Student: The target is the cobalamin biosynthesis protein CbiX from Oceanospirillum, and the binder is a nanobody. Both chains are numbered sequentially, so these are not standard antibody numbers.

Target sequence: MQQQKKVLVLLAHGSRDPRWQEPFHQLTQQITESQNNPVYLAFMELCSPSLEEVVAQVDSQQYQQLEIIPLFFSAGRHLRHDVPQQIEELARKYPQLSIHLQGPIGLHPKMTQTLTELIQDM

Starting binder sequence: QVQLAESGGGLVQAGGSLRLSCAASGRTSSLNSMGWFRQAPGKERDFVAGINLKDGSIYYADSVKGRFTITRDNYKNTLYLQMDSLKPEDTAVYYCKGATVSIYGKPPDAVWGQGTLVTVSS

Co-folded model of the target and the binder:
Amino acid sequence: MQQQKKVLVLLAHGSRDPRWQEPFHQLTQQITESQNNPVYLAFMELCSPSLEEVVAQVDSQQYQQLEIIPLFFSAGRHLRHDVPQQIEELARKYPQLSIHLQGPIGLHPKMTQTLTELIQDM
Amino acid sequence: QVQLAESGGGLVQAGGSLRLSCAASGRTSSLNSMGWFRQAPGKERDFVAGINLKDGSIYYADSVKGRFTITRDNYKNTLYLQMDSLKPEDTAVYYCKGATVSIYGKPPDAVWGQGTLVTVSS
């Protein structure tokens, strides 16, 4: 049986300022190089591409599973309300996609450990 | 867990009709949508048609619009694909897929049936 094709989407807040955006583009490139799944960057607001725009590019005819990884330290209003609503709407438009919204990456135990170690060296 | 079982495949002449069934069992309330994919020899699986189980919205691939109709029987937890005006290029193994949405939970397992062969002769 063929493995189900999966796409990773890194989800960041967004900014009109390209200098704010650039570290996320660099991170996305680095993560892409570390694995075989396609990796996309999407922004919640203020710049392109949006989550909806990214999902339109990865339409079901090639990919069947979508993993969304929020690049946030905690779950604010967007992650508690707006993004779940967007995902329900995307699931209606793309019934072929299985969609997984992960918790904010900043709450991952490895992130806490890394920050502790970095700050300890300061 | 959800299990999917397809039936109704067979040999049919071009211009003919066939009805596929997909019976869902197990934790079917976890499904957000169900749909049909097909795989011709030597090709990737292509989306055919799908339905959102929460609101009933239906989507068809352009290649089958007007010829294929998706319906469901909620009492039997069964999805149907009525295929009319069949063409030789519709020859494929047809798979039923269940799609899920997971918010802050575990990634869902892939939910596929075993497939049912449809052969359309000229």

Tutor: Everything we say about contacts and outcomes comes from a structure prediction model's view of the interface; none of it was measured in a laboratory.

Student: Take D55E/P108L, in the second and third binding loops (CDR2 and CDR3). For predicted binding to the target, is this candidate an upgrade or a downgrade on the starting design?

Tutor: A downgrade, by prediction. Glu55 keeps Asp55's salt bridge with the target's Arg92. At the other site, Pro108 rests on the target's His100, while Leu108 only grazes Gln65 and Ser98, and the binder's Ala110 loses its contact with Gln4. The loss probably lies on the CDR3 side, though the pair was not separated. The starting design stays the best.

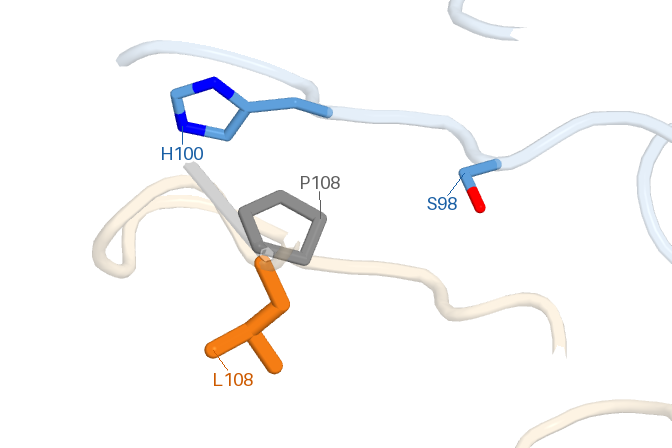
Close-up of P108L, with the old side chain in gray, the new one in orange and the target's Ser98 and His100 in blue. Dashes in these pictures mark polar contacts in a single prediction; a bond that most other predictions lack is treated as absent in the text.

Student: Next is K97V, at the start of CDR3. Does predicted binding rise after this substitution?

Tutor: No, it is predicted to fall, and by a large margin. The Lys97 side chain hydrogen-bonds to the target's backbone at Gln64 and Gln96 and lies against Gln64. With Val97 the model cannot place the binder with confidence. A likely reason is that valine's side chain cannot form hydrogen bonds. Lys97 stays.

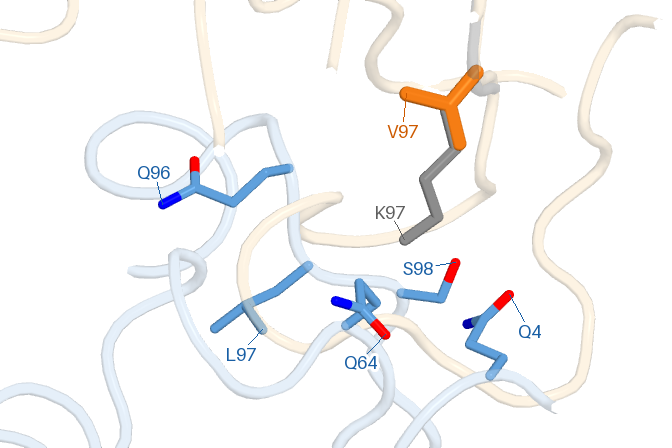
Close-up of K97V, laid onto the earlier design's pose, with the target's Gln4, Gln64, Gln96, Leu97 and Ser98.

Student: Does S102T, in the middle of CDR3, do anything to predicted binding at all?

Tutor: Yes, the model expects it to strengthen binding. Thr102 keeps Ser102's backbone-to-backbone hydrogen bonds with the target's Ile99 and Leu101, and its side chain now also touches His100. Threonine's extra methyl group plausibly supplies that contact. It outweighs a loss elsewhere, where Lys97 gives up its hydrogen bond to the Gln64 backbone. Thr102 is carried forward in the new best design.

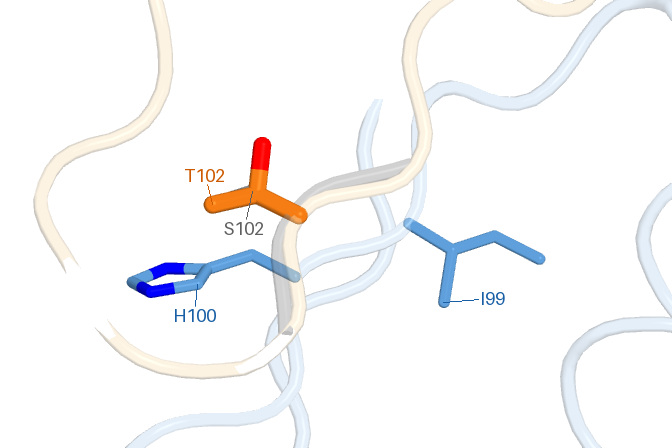
Close-up of S102T, with the target's Ile99 and His100.

Student: My supervisor wants G50I/D55E checked, both in CDR2. Is it predicted to be a better binder than the best design so far?

Tutor: No, it is predicted to be a much poorer one, with no trustworthy placement on the target. Gly50 sits close to the target's Pro95 with only slight contact, and Asp55 holds the salt bridge with Arg92. Glu55 kept that bridge in the earlier candidate, so the bulk of isoleucine at 50 is the likelier problem, but this pair doesn't prove it. The best design is unchanged.

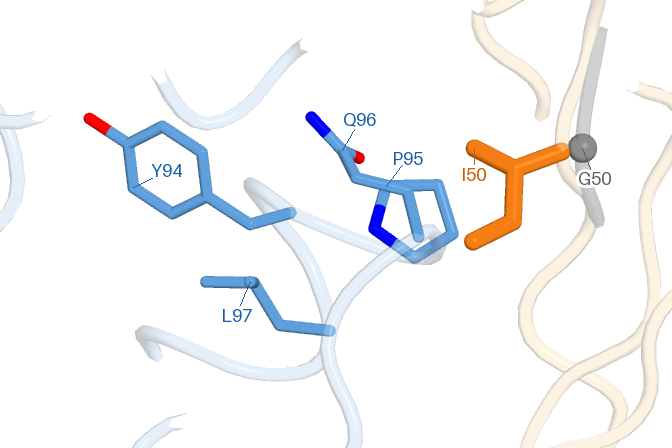
Close-up of G50I, laid onto the earlier design's pose, with the target's Tyr94, Pro95, Gln96 and Leu97.

Student: Now T100E/P107T, both in CDR3. Upgrade or downgrade in predicted binding?

Tutor: A steep downgrade, according to the model, which loses confidence in the pose. Before the change, Thr100 hydrogen-bonds through its backbone to the target's Ser98 and Ile99, and Pro107 sits against His100. Without a reliable pose, the contacts cannot say which substitution does the damage. Neither is kept.

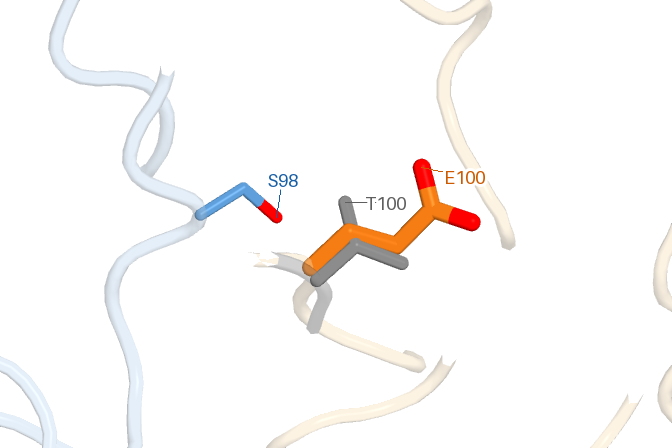
Close-up of T100E, with the target's Ser98.

Student: Consider P107Y/A110H, toward the end of CDR3. Does predicted binding rise?

Tutor: No, it is expected to fall sharply, again without a dependable pose. Pro107 contacts the target's His100 and Ala110 contacts Gln4. Both replacements are much larger than the originals, so crowding is a reasonable suspicion, though blame can't be assigned to either one. The best design stands.

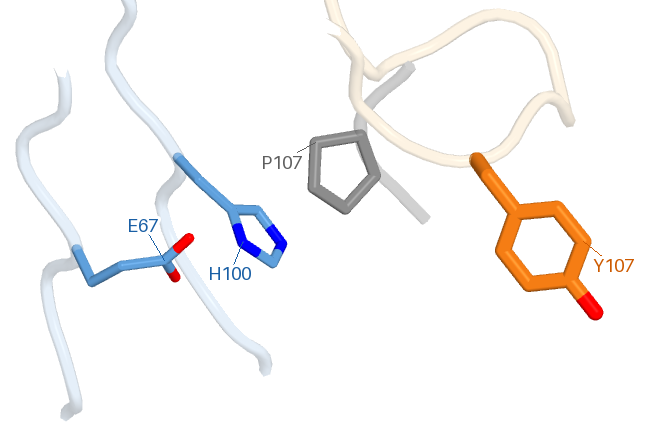
Close-up of P107Y, laid onto the earlier design's pose, with the target's Glu67 and His100.

Student: Does D55T/A99K, one substitution in CDR2 and one in CDR3, affect predicted binding?

Tutor: Yes, it is predicted to weaken it severely, and the model has no firm placement to offer. Threonine carries no charge, so it cannot replace Asp55's salt bridge with the target's Arg92. Meanwhile Ala99, a small residue resting on Ser98, becomes a long, charged lysine. Either change could hurt, and the pair leaves their shares unknown. Asp55 and Ala99 remain.

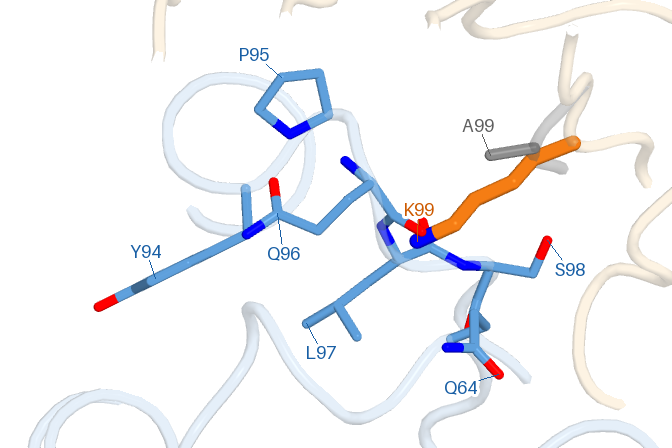
Close-up of A99K, laid onto the earlier design's pose, with the target's Gln64, Tyr94, Pro95, Gln96, Leu97 and Ser98.

Student: I also need an answer on T100Y/I103Y, which puts two tyrosines in CDR3. Is it a better predicted binder than the best design so far?

Tutor: Yes, it is the better binder by prediction. Tyr100 keeps the backbone hydrogen bonds to the target's Ser98 and Ile99. Tyr103 packs on Pro84 and Leu101, where Ile103 packed on Ile87 and Leu101. Lys97 regains its bond to the Gln64 backbone, but Thr102 loses His100, and Tyr104 loses Leu101 packing and a hydrogen bond to the Leu79 backbone. This mixed tally doesn't explain the gain, nor show which tyrosine matters. Both are carried forward.

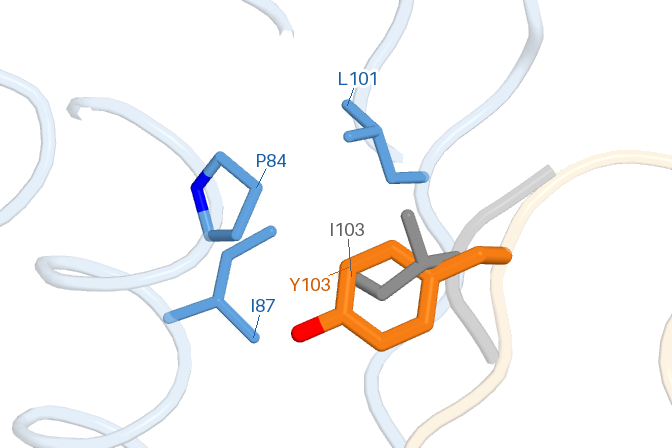
Close-up of I103Y, with the target's Pro84, Ile87 and Leu101.

Student: Then Y103F, which only removes the new tyrosine's hydroxyl. Upgrade or downgrade?

Tutor: Neither; the model sees a sideways move. Phe103 packs on the target's Pro84 and Leu101 as Tyr103 did, and also reaches Ile87. Nearby, Lys97 gains a hydrogen bond with Gln4, Thr102 touches His100 again, and Tyr104 recovers its bond to the Leu79 backbone. Those additions bring no predicted benefit. The aromatic ring seems to be enough here, with or without the hydroxyl. Tyr103 stays in the best design.

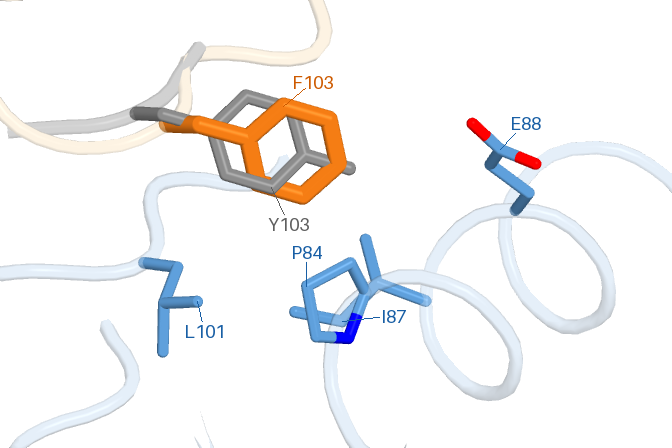
Close-up of Y103F, with the target's Pro84, Ile87, Glu88 and Leu101.

Student: What about S57D/Y104K, in CDR2 and CDR3? Does predicted binding rise?

Tutor: No, it is predicted to fall. Asp57, like Ser57, merely grazes the target's Arg92. Lys104 keeps the backbone pairing with Leu101 and adds a backbone hydrogen bond to His100, but Tyr104's packing on Gln102 and Gly103 disappears. The binder's Tyr59 gains contacts with Arg92 and Lys93, which evidently don't compensate. Losing the aromatic ring at 104 is the likelier cause, though the two changes came together. Neither is adopted.

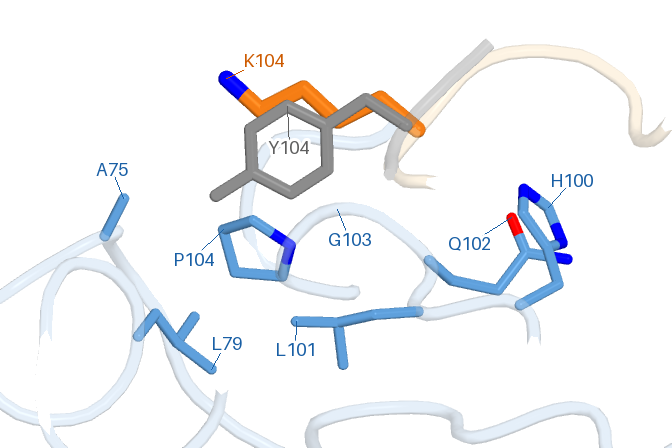
Close-up of Y104K, with the target's Ala75, Leu79, His100, Leu101, Gln102, Gly103 and Pro104.

Student: Does G98K, early in CDR3, do anything to predicted binding?

Tutor: Yes, it is predicted to weaken it greatly. The contacts don't explain why: Gly98 and Lys98 both make only slight contact with the target's Ser98, and the binder's Val101 even gains packing on Ile87. Gly98 is retained.

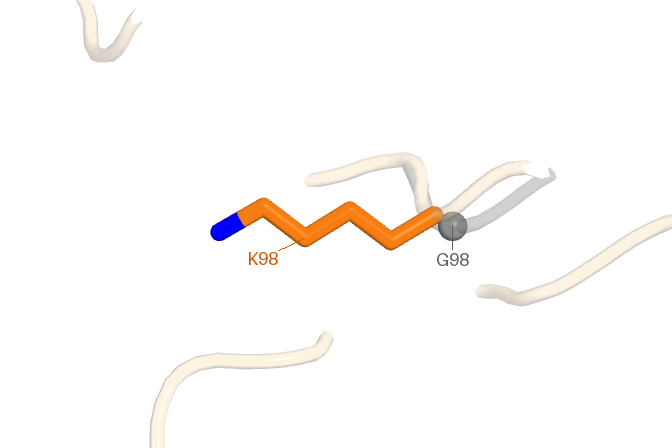
Close-up of G98K, with no target residue close enough to be drawn.

Student: Here is another for my supervisor: A99S/A110D, both in CDR3. Is it a better predicted binder than the best design so far?

Tutor: Yes, the model favors it. Ser99 still rests on the target's Ser98. Asp110 keeps Ala110's contact with Gln4 and adds a hydrogen bond with Ser98, which alanine's side chain cannot make. Elsewhere, Glu44 bonds with Gln2, Thr102 touches His100 and Tyr104 packs on Leu101. Asp110's new bond is a plausible contributor, but the pair was not split. Both substitutions are carried forward.

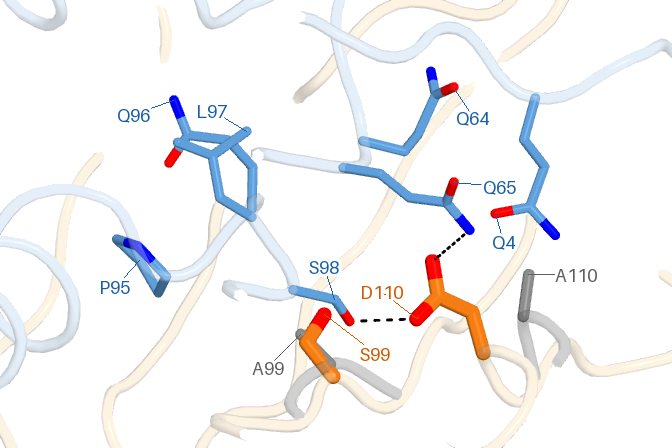
Close-up of A99S/A110D, with the target's Gln4, Gln64, Gln65, Pro95, Gln96, Leu97 and Ser98.

Student: Next, G50V/D110E, in CDR2 and CDR3. Upgrade or downgrade in predicted binding?

Tutor: A large downgrade, by prediction. Val50 packs more fully on the target's Pro95, yet Glu110 leaves Gln4 and Ser98 for Gln65. Phe37 loses Gln96, Glu44 loses Gln2, and Phe47 loses its backbone pairing with Gln61. Glutamate has aspartate's charge but is longer, which may be why Asp110's contacts aren't reproduced. How much Val50 contributes is unclear. Gly50 and Asp110 stay.

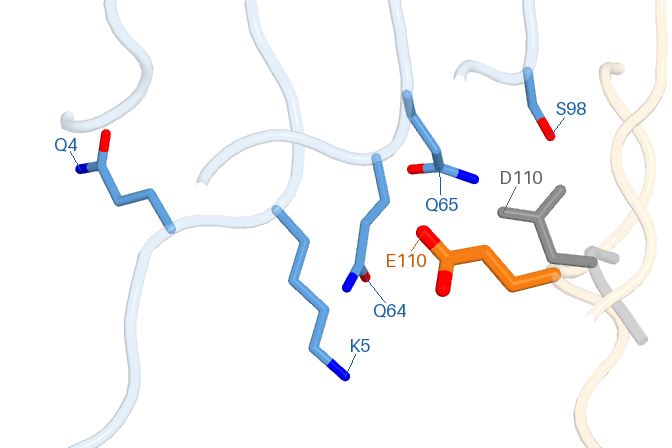
Close-up of D110E, with the target's Gln4, Lys5, Gln64, Gln65 and Ser98.

Student: And G105L/P107R, in the later part of CDR3: does predicted binding rise?

Tutor: No, it is expected to drop steeply, with no reliable pose. Gly105 hydrogen-bonds through its backbone to the target's His100, and Pro107 packs on that same histidine. Both substitutions bring in much bulkier side chains, a possible cause that the pair can't pin to one site. The best design is unchanged.

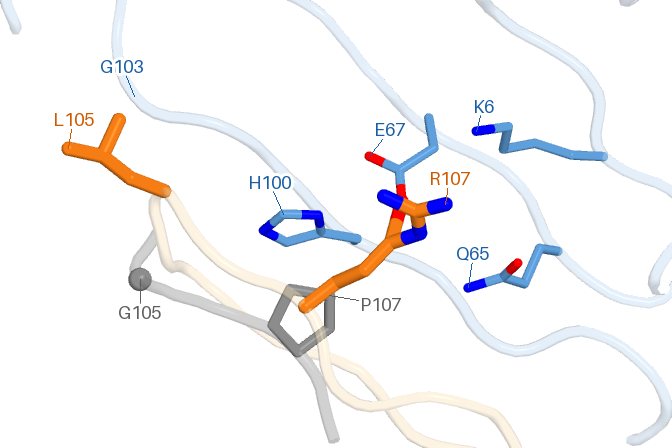
Close-up of G105L/P107R, with the target's Lys6, Gln65, Glu67, His100 and Gly103.

Student: Does S99Y/P107Q, again in CDR3, change predicted binding?

Tutor: Yes, it is predicted to weaken it badly, and the pose is again unreliable. Ser99 rests on the target's Ser98 and Pro107 on His100. Tyrosine is far larger than serine, so crowding at 99 is possible, but the change at 107 may matter as much. Neither is kept.

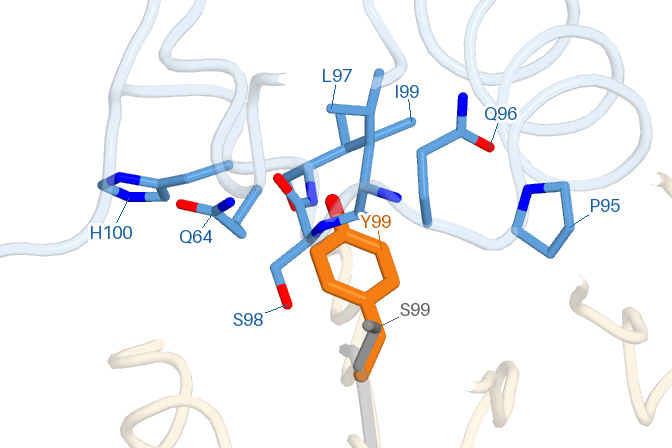
Close-up of S99Y, laid onto the earlier design's pose, with the target's Gln64, Pro95, Gln96, Leu97, Ser98, Ile99 and His100.

Student: So which design finishes as the best?

Tutor: The one combining S102T, T100Y/I103Y and A99S/A110D, predicted to be far better than the start.

Final binder sequence: QVQLAESGGGLVQAGGSLRLSCAASGRTSSLNSMGWFRQAPGKERDFVAGINLKDGSIYYADSVKGRFTITRDNYKNTLYLQMDSLKPEDTAVYYCKGSYVTYYGKPPDDVWGQGTLVTVSS

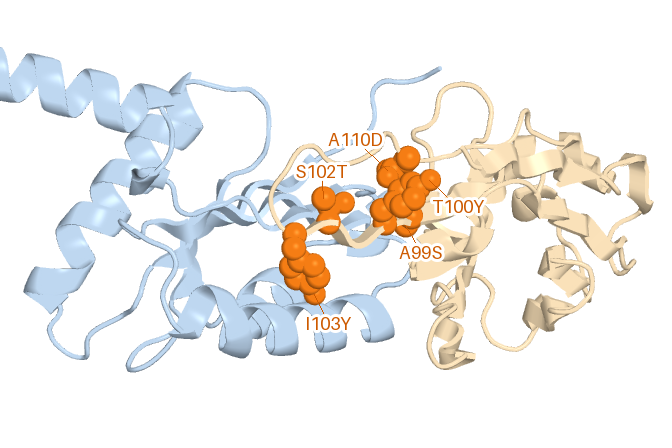
The whole final complex, with the target in pale blue, the binder in pale orange and the side chains that differ from the start as orange spheres.

Student: What does this target want from a binder?

Tutor: The predictions favor a CDR3 that pairs its backbone with the target's strand from Ser98 to Leu101, through positions 100, 102, 104 and 105. Around that pairing, they favor Lys97 for its side-chain hydrogen bonds, threonine at 102, an aromatic ring at 103 and probably tyrosine at 104. Tyr100 and Asp110 arrived in winning pairs, so their individual credit is open. In CDR2, an acidic residue at 55 suits Arg92; glutamate keeps the bridge but has shown no advantage.

As for what to avoid, lysine at 98 is costly on its own. Bulky residues at 50 and 99 appear only in losing pairs, whereas alanine and serine are both tolerated at 99. Every replacement of Pro107 also fails, always alongside another change, so keeping that proline, and probably Gly105 and Pro108, is the cautious choice.